User: What chemical problem does this site pose for a binder?

Advisor: It mixes greasy and polar chemistry at close quarters. A helix displays hydrophobic side chains beside an acid and an amide, while the neighboring loops and strand offer aromatic rings, basic side chains and exposed backbone. A binder has to cover the hydrophobic parts without leaving buried polar groups unpaired.

User: The target is a ubiquitin-like protease family profile domain-containing protein from Sipha flava, possibly just one domain of it, and the binder is a nanobody.

Target sequence: MSFLPNRPLTSEDIINNVVKLKIRHFRGVFSRDSLPKKPLKIECAILNLDSFYGNGTHWVCYYRFKNKVIYFDSFGNLPPPIEVQKYFKGNNIIYNCSNFQKYNFYNCGHLCLEFLQRMNQ

Starting nanobody: QVQLVESGGGLVQPGRSLRLSCAASGYSVDDYANAWYRQAPGKQRELVASIGSSGSTRYADSVKGRFTISRDNGKNTVYLQMNSLKPEDTAVYYCNVPGSNYWGQGTQVTVSS

The predicted pose of the binder on its target:
């Protein structure tokens, strides 16, 4: 991911890099309270948690394959927000316990793109 | 098979408006994100606007306030309304499903006197 900017990613950066990295099944960039009406069998998205945290941009993501959902937050050991839990009601949601982000805090979007790229492999 | 067909381009004077259409087949336009890109001669293709499955929209700074992306799920079509056109908006405009290899053929927009 050496071609990503050394700054917090914007939504435009995310879309451009979803295209460049060929991240399939991408439904969009959403806020935690603006998820689609219902899930597809295979889908992924990148979510902005600003409305949850109240003071900045934090990017998280998920990847769904049938009845299994993997939720990724680079801070680690944080369960999905309630909106994501409701959206995937009836699915098993797995989320990472390990911390991947340094305290400088701008690379959460970079890590989400890397995660989704790995899930497409 | 997914197909994306752009239309609505043309030659217009600065300050005028155009509406581009991207007719989609082989998928529903509300299933995945949709985007408009443009490419001027000698330049890299750049993101203009995107719309996610939930209807959330994003715009490049150079077009914010002038362009509007939208869709009509009944017609399975994505639109780009382009107002207050400037010569620097001259480009081939492409619609795309981000992350996929699905691109339209492009539609030429030329803004000049």
């Amino acid at each position: 991911m050496s071609f990503l900017p050394n700054r917090p990613l914007t939504s435009e950066d995310i879309i451009n890099n979803v295209v460049k990295l060929k991240i399939r099944h991408f439904r969009g960039v959403f806020s935690r309270d603006s998820l689609p009406k219902k899930p597809l069998k295979i889908e992924c998205a990148i979510l902005n948690l600003d409305s949850f945290y109240g003071n900045g941009t934090h990017w998280v993501c998920y990847y769904r394959f049938k009845n299994k959902v993997i939720y990724f937050d680079s801070f680690g050991n944080l369960p999905p927000p309630i909106e994501v839990q409701k959206y995937f009601k009836g699915n098993n949601i797995i989320y990472n316990c390990s911390n991947f982000q340094k305290y400088n805090f701008y690379n959460c979007g970079h890590l989400c793109l890397e995660f989704l790229q790995r899930m497409n492999q | 098979q997914v197909q994306l067909v752009e239309s609505g381009g043309g030659l217009v004077q600065p300050g005028r408006s155009l509406r581009l259409s991207c007719a989609a087949s082989g998928y529903s336009v509300d299933d995945y994100a949709n985007a408009w890109y443009r490419q001027a001669p000698g330049k890299q293709r750049e993101l203009v606007a995107s719309i996610g499955s939930s209807g959330s929209t994003r715009y490049a700074d150079s077009v914010k306030g002038r362009f509007t992306i939208s869709r009509d799920n009944g017609k399975n079509t994505v639109y780009l309304q382009m107002n207050s056109l400037k010569p620097e908006d001259t480009a081939v405009y492409y619609c795309n499903v981000p992350g996929s290899n699905y691109w339209g053929q492009g539609t030429q927009v030329t803004v000049s006197s």

How do we judge a swap?

Advisor: Each step is compared with the template, the best design so far. Every structure and every conclusion about binding here is computed, not measured. Residues are numbered sequentially along each chain, not by an antibody scheme.

User: Rate Gly52 to Asn, in the binder's CDR2, as a change to binding.

Advisor: Very harmful, most likely. Gly52 only grazes the target's Arg27, Gly28 and Phe30, and with Asn the prediction finds no reliable binding arrangement. Those light contacts don't explain the result. The template stays.

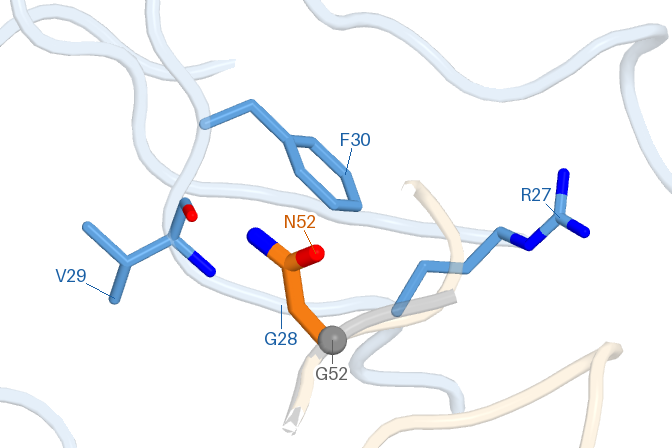
Gly52 to Asn near the target's Arg27, Gly28, Val29 and Phe30, with the old side chain gray, the new one orange and target residues blue. The close-ups each come from a single predicted structure, whose polar contacts are dashed; the text counts only contacts that most of the models share.

User: Say we swap Asp31 to Leu in CDR1 and Ser54 to Ile in CDR2. Gain, loss or no real change?

Advisor: A large predicted loss. Asp31 rests on the target's Leu40 and hydrogen-bonds to Arg27 through its backbone. Ser54 lies against the target's Phe30 and Pro36 and bonds to the Ser34 backbone. The variant has no dependable pose. Losing the serine hydroxyl may matter, but either swap could be responsible.

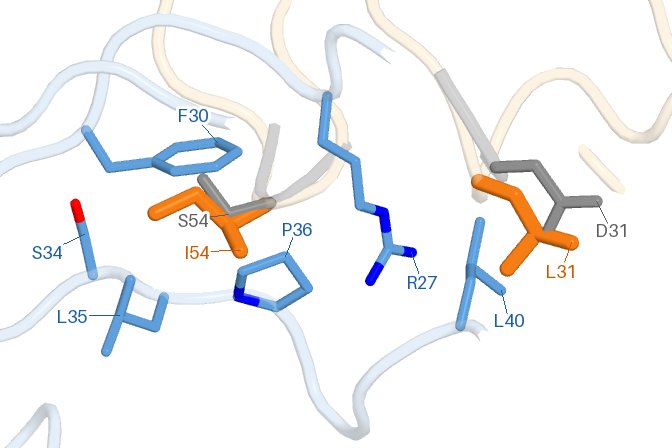
Asp31 to Leu and Ser54 to Ile, with the target's Arg27, Phe30, Ser34, Pro36 and Leu40.

User: Is the variant with Ser56 to Gly and Tyr59 to Phe, both in CDR2, a poorer binder than the template?

Advisor: Yes, it is predicted to be far poorer. Ser56 hydrogen-bonds to the backbone of the target's Val29, while Tyr59 only brushes Glu12. Each swap removes a hydroxyl, and glycine also loosens the loop, but with no settled complex the cause remains open.

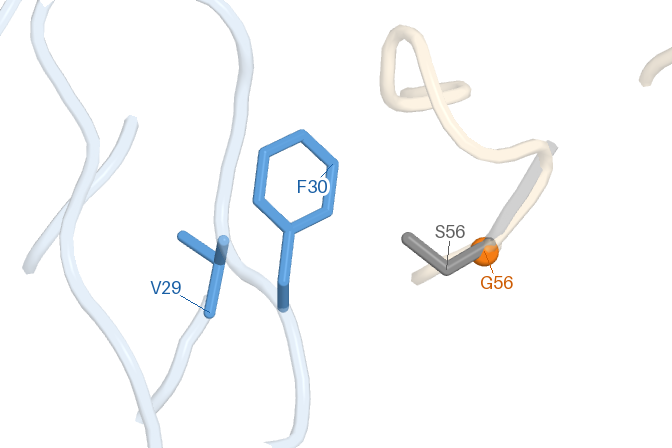
Ser56 to Gly beside the target's Val29 and Phe30.

User: How would you rate Pro98 to Gly with Gly99 to Val, in CDR3?

Advisor: Probably very harmful. Pro98 covers Ile15 and Val19 on the target's helix, and Gly99 skims the stretch from Val18 to Arg24. The variant is not placed convincingly. Plausibly it gives up hydrophobic cover at 98 while crowding 99.

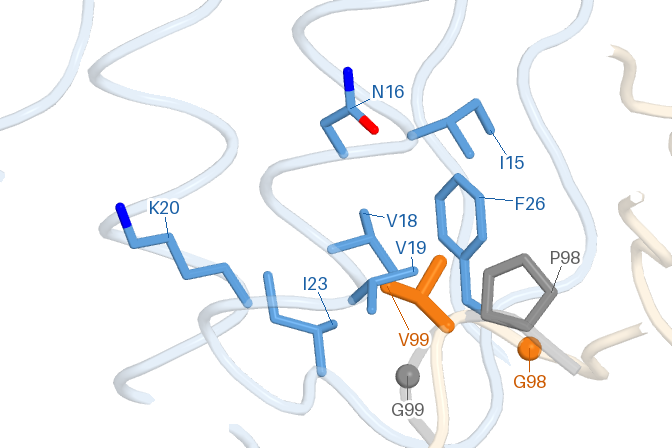
Pro98 to Gly and Gly99 to Val, with the target's Ile15, Val18, Val19 and Ile23.

User: Suppose we make Ala33 to Gly in CDR1 and Ser54 to Phe in CDR2. Gain, loss or neither?

Advisor: A large loss, by prediction. Ala33 touches the target's Phe26, and their backbones hydrogen-bond. Glycine could make that pairing floppier, and phenylalanine replaces the hydroxyl at 54 with a bulky ring. No trustworthy pose emerges to separate these possibilities.

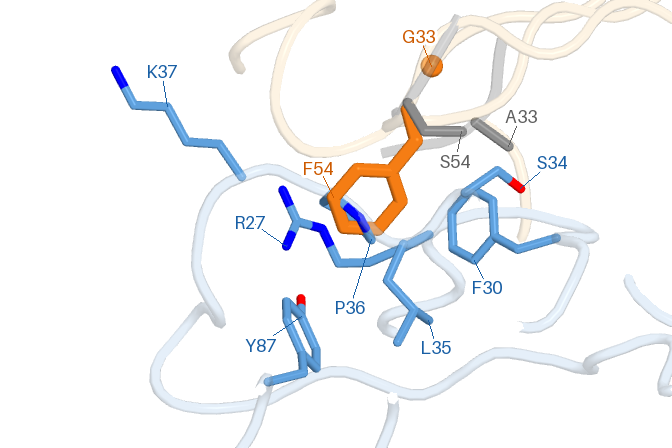
Ala33 to Gly and Ser54 to Phe, with the target's Arg27, Phe30, Ser34 and Pro36.

User: Do Ala33 to Phe in CDR1 and Gly99 to Met in CDR3 make a poorer binder?

Advisor: Yes, a much poorer one is expected. Both put large side chains where small residues approach the target, Ala33 at Phe26 and Gly99 near the end of the helix. The model cannot dock the variant with confidence, perhaps because of crowding at either spot.

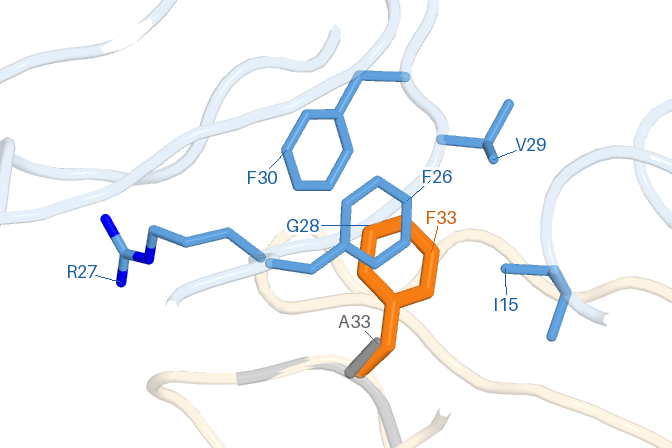
Ala33 to Phe among the target's Ile15, Phe26, Arg27 and Gly28.

User: Rate Ser53 to Ala together with Arg58 to Tyr, both in CDR2.

Advisor: Beneficial, most likely. Ala53 gives up the serine's additional hydrogen bonds to the target's Arg27, but keeps the backbone pairing and packing there and adds Pro36. Arg58 touched and bonded to the target's Ser11. Tyr58 instead spreads over Ser11, Glu12 and Ile15 and hydrogen-bonds to Glu12. A ring tipped with a hydroxyl seems well suited to this partly greasy, partly acidic surface, though the credit is shared. Both swaps enter the template.

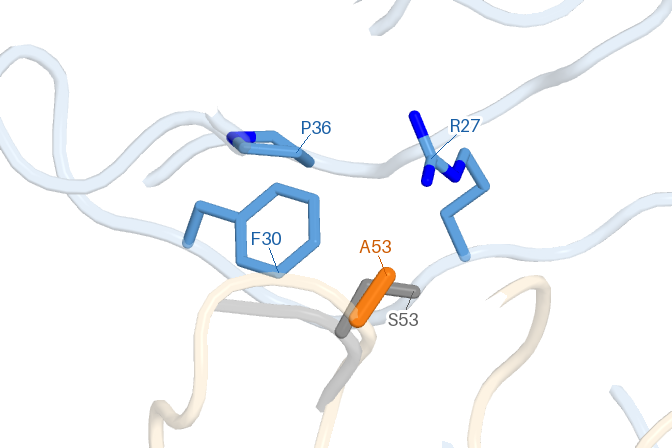
Ser53 to Ala with the target's Arg27, Phe30 and Pro36.

User: Say we change Tyr32 to Ser in CDR1. Gain, loss or no real change?

Advisor: A large predicted loss. Tyr32 lies against the target's His25 and Leu40, and the serine variant finds no reliable pose. Serine keeps a hydroxyl but cannot span that surface, which suggests that the ring matters.

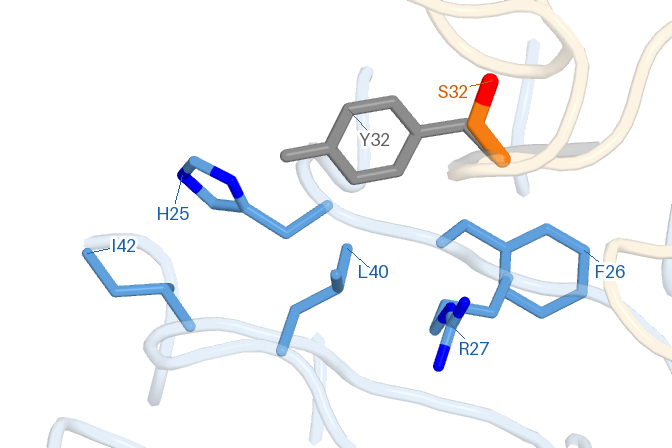
Tyr32 to Ser near the target's His25, Phe26 and Leu40.

User: Is Tyr32 to Phe in CDR1, with Ala53 to Thr in CDR2, poorer than the template?

Advisor: Yes, far poorer in the prediction. Phe32 retains a ring for the target's His25 and Leu40 but lacks the hydroxyl, while Thr53 adds a branch where alanine meets Arg27 and Pro36. The binding mode becomes uncertain, and this pair cannot show which swap is to blame.

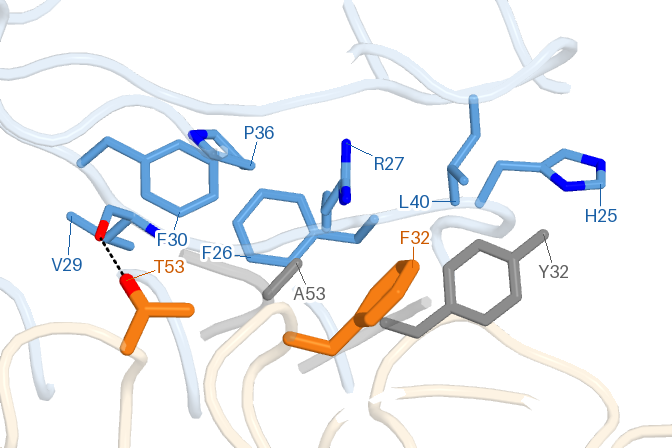
Tyr32 to Phe and Ala53 to Thr, with the target's His25, Arg27, Pro36 and Leu40.

User: What is your rating of Pro98 to Val with Asn101 to Asp, in CDR3?

Advisor: Likely beneficial. In the template, Pro98 packs only against the target's Val19, whereas Val98 reaches Ile15, Val18, Val19 and Phe26. Asn101 had no lasting contact, but Asp101 meets the target's Lys22 in a salt bridge. CDR1 adjusts too: the Asp30 backbone bonds to the target's Arg27, and Tyr32 takes over from Ala33 in packing against Phe26. Fuller hydrophobic cover and charge pairing could each help, and both swaps are carried forward.

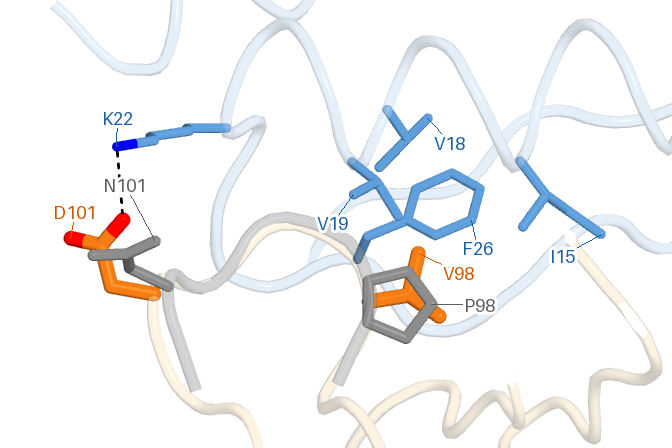
Pro98 to Val and Asn101 to Asp, with the target's Ile15, Val18, Val19, Lys22 and Phe26.

User: Suppose we swap Ala53 to Asp in CDR2. Gain, loss or neither?

Advisor: A large computed loss. An acid might seem a natural partner for the target's Arg27, yet no credible complex forms. Ala53 pairs with that residue's backbone and tucks against Pro36, so there may be too little room or water for a carboxylate.

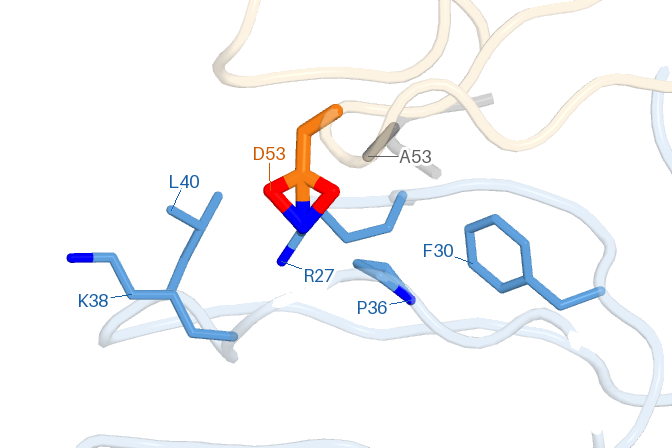
Ala53 to Asp near the target's Arg27, Phe30 and Pro36.

User: Is Ala33 to Leu in CDR1, with Ala53 to Glu in CDR2, a poorer binder?

Advisor: Yes, predicted to be much poorer. These alanines pair backbone to backbone with the target's Phe26 and Arg27, respectively, and the variant has no well-defined pose. Longer side chains may hold the backbones apart, though neither swap is isolated.

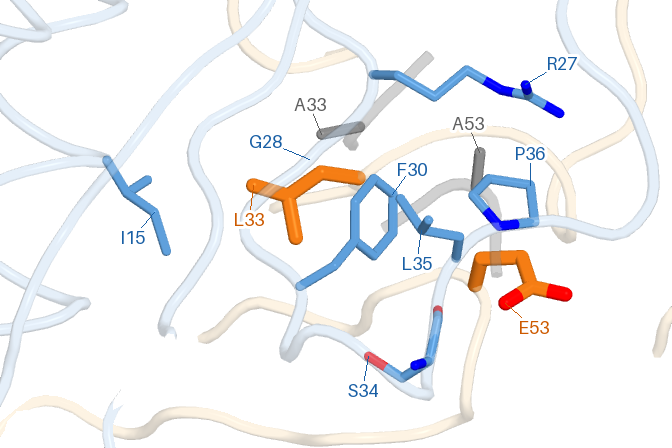
Ala33 to Leu and Ala53 to Glu, with the target's Ile15, Arg27, Gly28 and Phe30.

User: Rate Ser56 to Leu in CDR2 with Asp101 to Thr in CDR3.

Advisor: Neutral, most likely. Leu56 trades the hydrogen bond to the target's Val29 backbone for packing on Phe30. Thr101 still touches Lys22 but loses the salt bridge. Either the effects cancel or both are small, so neither polar link looks indispensable. The template keeps Ser56 and Asp101.

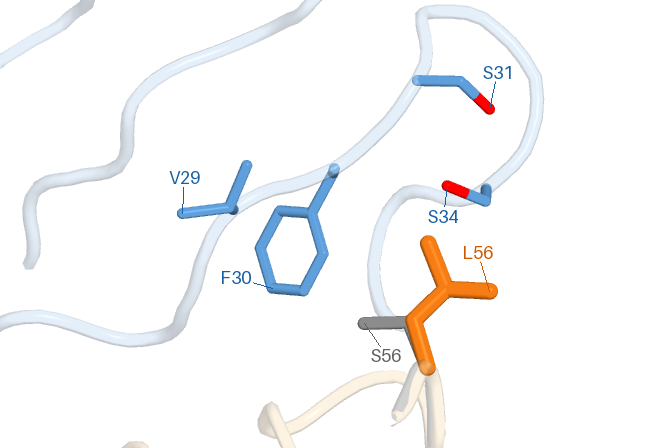
Ser56 to Leu beside the target's Val29 and Phe30.

User: Say we make Tyr58 to Ala in CDR2 and Gly99 to His in CDR3. Gain, loss or no real change?

Advisor: A large loss is predicted. Alanine can neither bond to the target's Glu12 nor cover Ile15 as tyrosine does, and histidine adds bulk where glycine skirts Val18 and Ile23. No stable placement results. Every replacement of Gly99 so far has fared badly, but always alongside another swap.

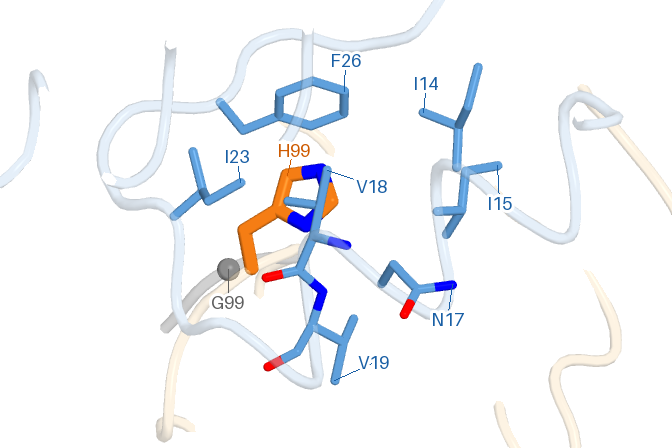
Gly99 to His near the target's Val18, Val19, Ile23 and Phe26.

User: Is Ala53 to Thr in CDR2, on its own, poorer than the template?

Advisor: Yes, far poorer by prediction, and without a convincing pose. Serine was accommodated here, so the likely trouble beside the target's Arg27 and Pro36 is threonine's extra methyl group. This swap could also account for the earlier result with Phe32, leaving that residue's effect unknown.

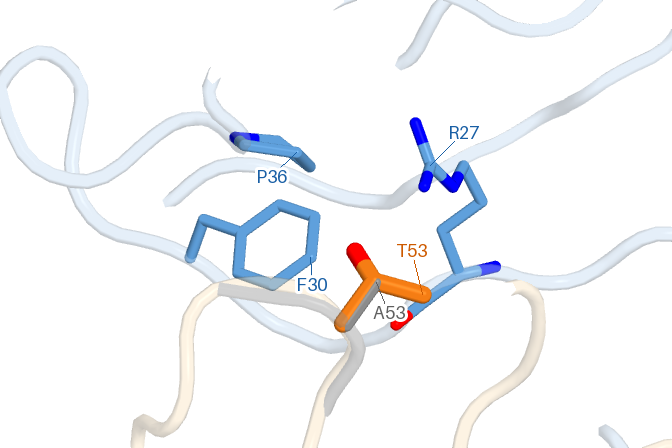
Ala53 to Thr with the target's Arg27, Phe30 and Pro36.

User: How do you rate Ala33 to Thr in CDR1 with Ser50 to Tyr in CDR2?

Advisor: Harmful, most likely. Thr33 hydrogen-bonds to the backbone of the target's Arg27 and Gly28, but the pairing with Phe26 disappears. Tyr50 touches only Ile15, as serine did. The binder also loses Asp30's bond to Arg27, Tyr32's packing on Phe26 and Ala53's on Pro36. Added bulk appears to shift the loops, costing more than the new bonds return.

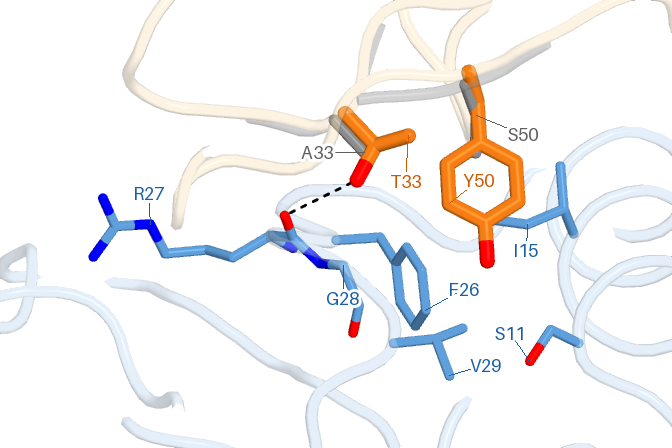
Ala33 to Thr and Ser50 to Tyr, with the target's Ile15, Phe26, Arg27 and Gly28.

User: Suppose we put Gly52 to Asn into CDR2 of the current template. Gain, loss or neither?

Advisor: A predicted gain. Where glycine hardly touched the target, Asn52 packs against Phe30 and hydrogen-bonds to the Val29 backbone. Ser56 gives up its own bond to Val29, and Ala53 leaves Pro36. The same swap did very badly in the starting design, so its value depends on the swaps since adopted at 53, 58, 98 and 101, although the contacts don't reveal which. Asn52 joins the template.

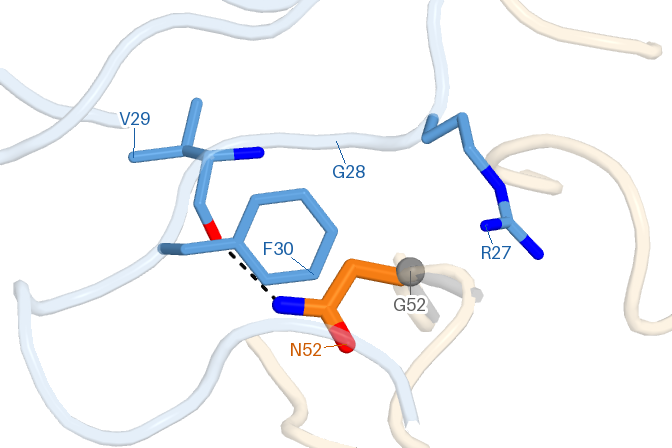
Gly52 to Asn with the target's Arg27, Gly28, Val29 and Phe30.

User: Is Ser54 to Pro with Tyr58 to Ser, both in CDR2, a poorer binder?

Advisor: Yes, it is modelled as poorer. Pro54 keeps the target's Phe30 and adds Pro36, but loses serine's hydrogen bonds to the Ser34 and Leu35 backbone. Ser58 makes no consistent contact, abandoning Glu12 and Ile15. The binder's Leu47 picks up the target's Asn16, apparently too little to compensate.

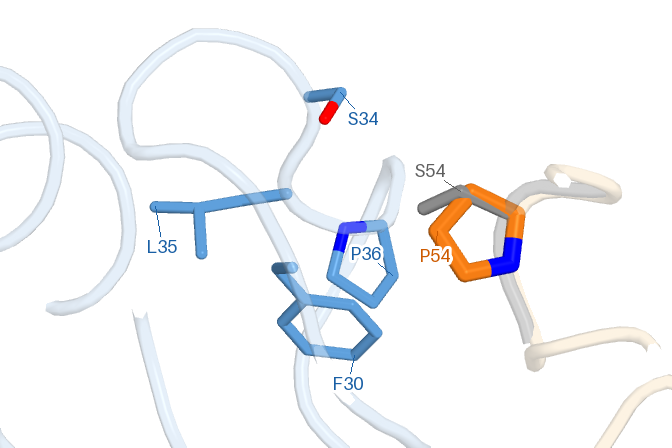
Ser54 to Pro with the target's Phe30, Ser34, Leu35 and Pro36.

User: Which design comes out best overall?

Advisor: The one carrying Asn52, Ala53, Tyr58, Val98 and Asp101. It is predicted to bind far better than the start, with a confidently modelled interface.

Final nanobody: QVQLVESGGGLVQPGRSLRLSCAASGYSVDDYANAWYRQAPGKQRELVASINASGSTYYADSVKGRFTISRDNGKNTVYLQMNSLKPEDTAVYYCNVVGSDYWGQGTQVTVSS

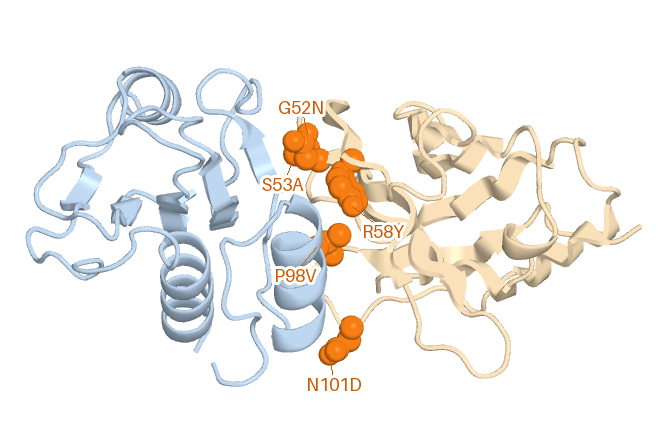
The whole final complex, with the target pale blue, the binder pale orange and the side chains that differ from the start as orange spheres.

User: So what does this target want from a binder?

Advisor: The predictions favor backbone pairing with the target's Phe26 and Arg27, supplied by small residues at binder positions 33 and 53 and supported by the backbones of Asp30 and Asp31. Alongside, they favor tyrosine at 32, which in the final design covers the target's His25, Phe26 and Leu40 and bonds to His25.

On the target's helix, they favor a compact hydrophobic residue at 98, over Ile15, Val18 and Val19, and tyrosine at 58, for Glu12 and Ile15. The binder's framework residues Tyr37, Leu47 and Trp103 also contact this helix, though they were never varied. Near the target's Phe30, small polar side chains that bond to backbone do well: serine at 54 and, in the right context, asparagine at 52. An acid at 101 pairs with the target's Lys22 but seems optional.

The clearest things to avoid are branching or acidity at 53 and shrinking Tyr32 to serine. Replacing Ala33, Ser54 or Gly99, or cutting Tyr58 down, also looks unfavorable, though that evidence comes only from paired swaps.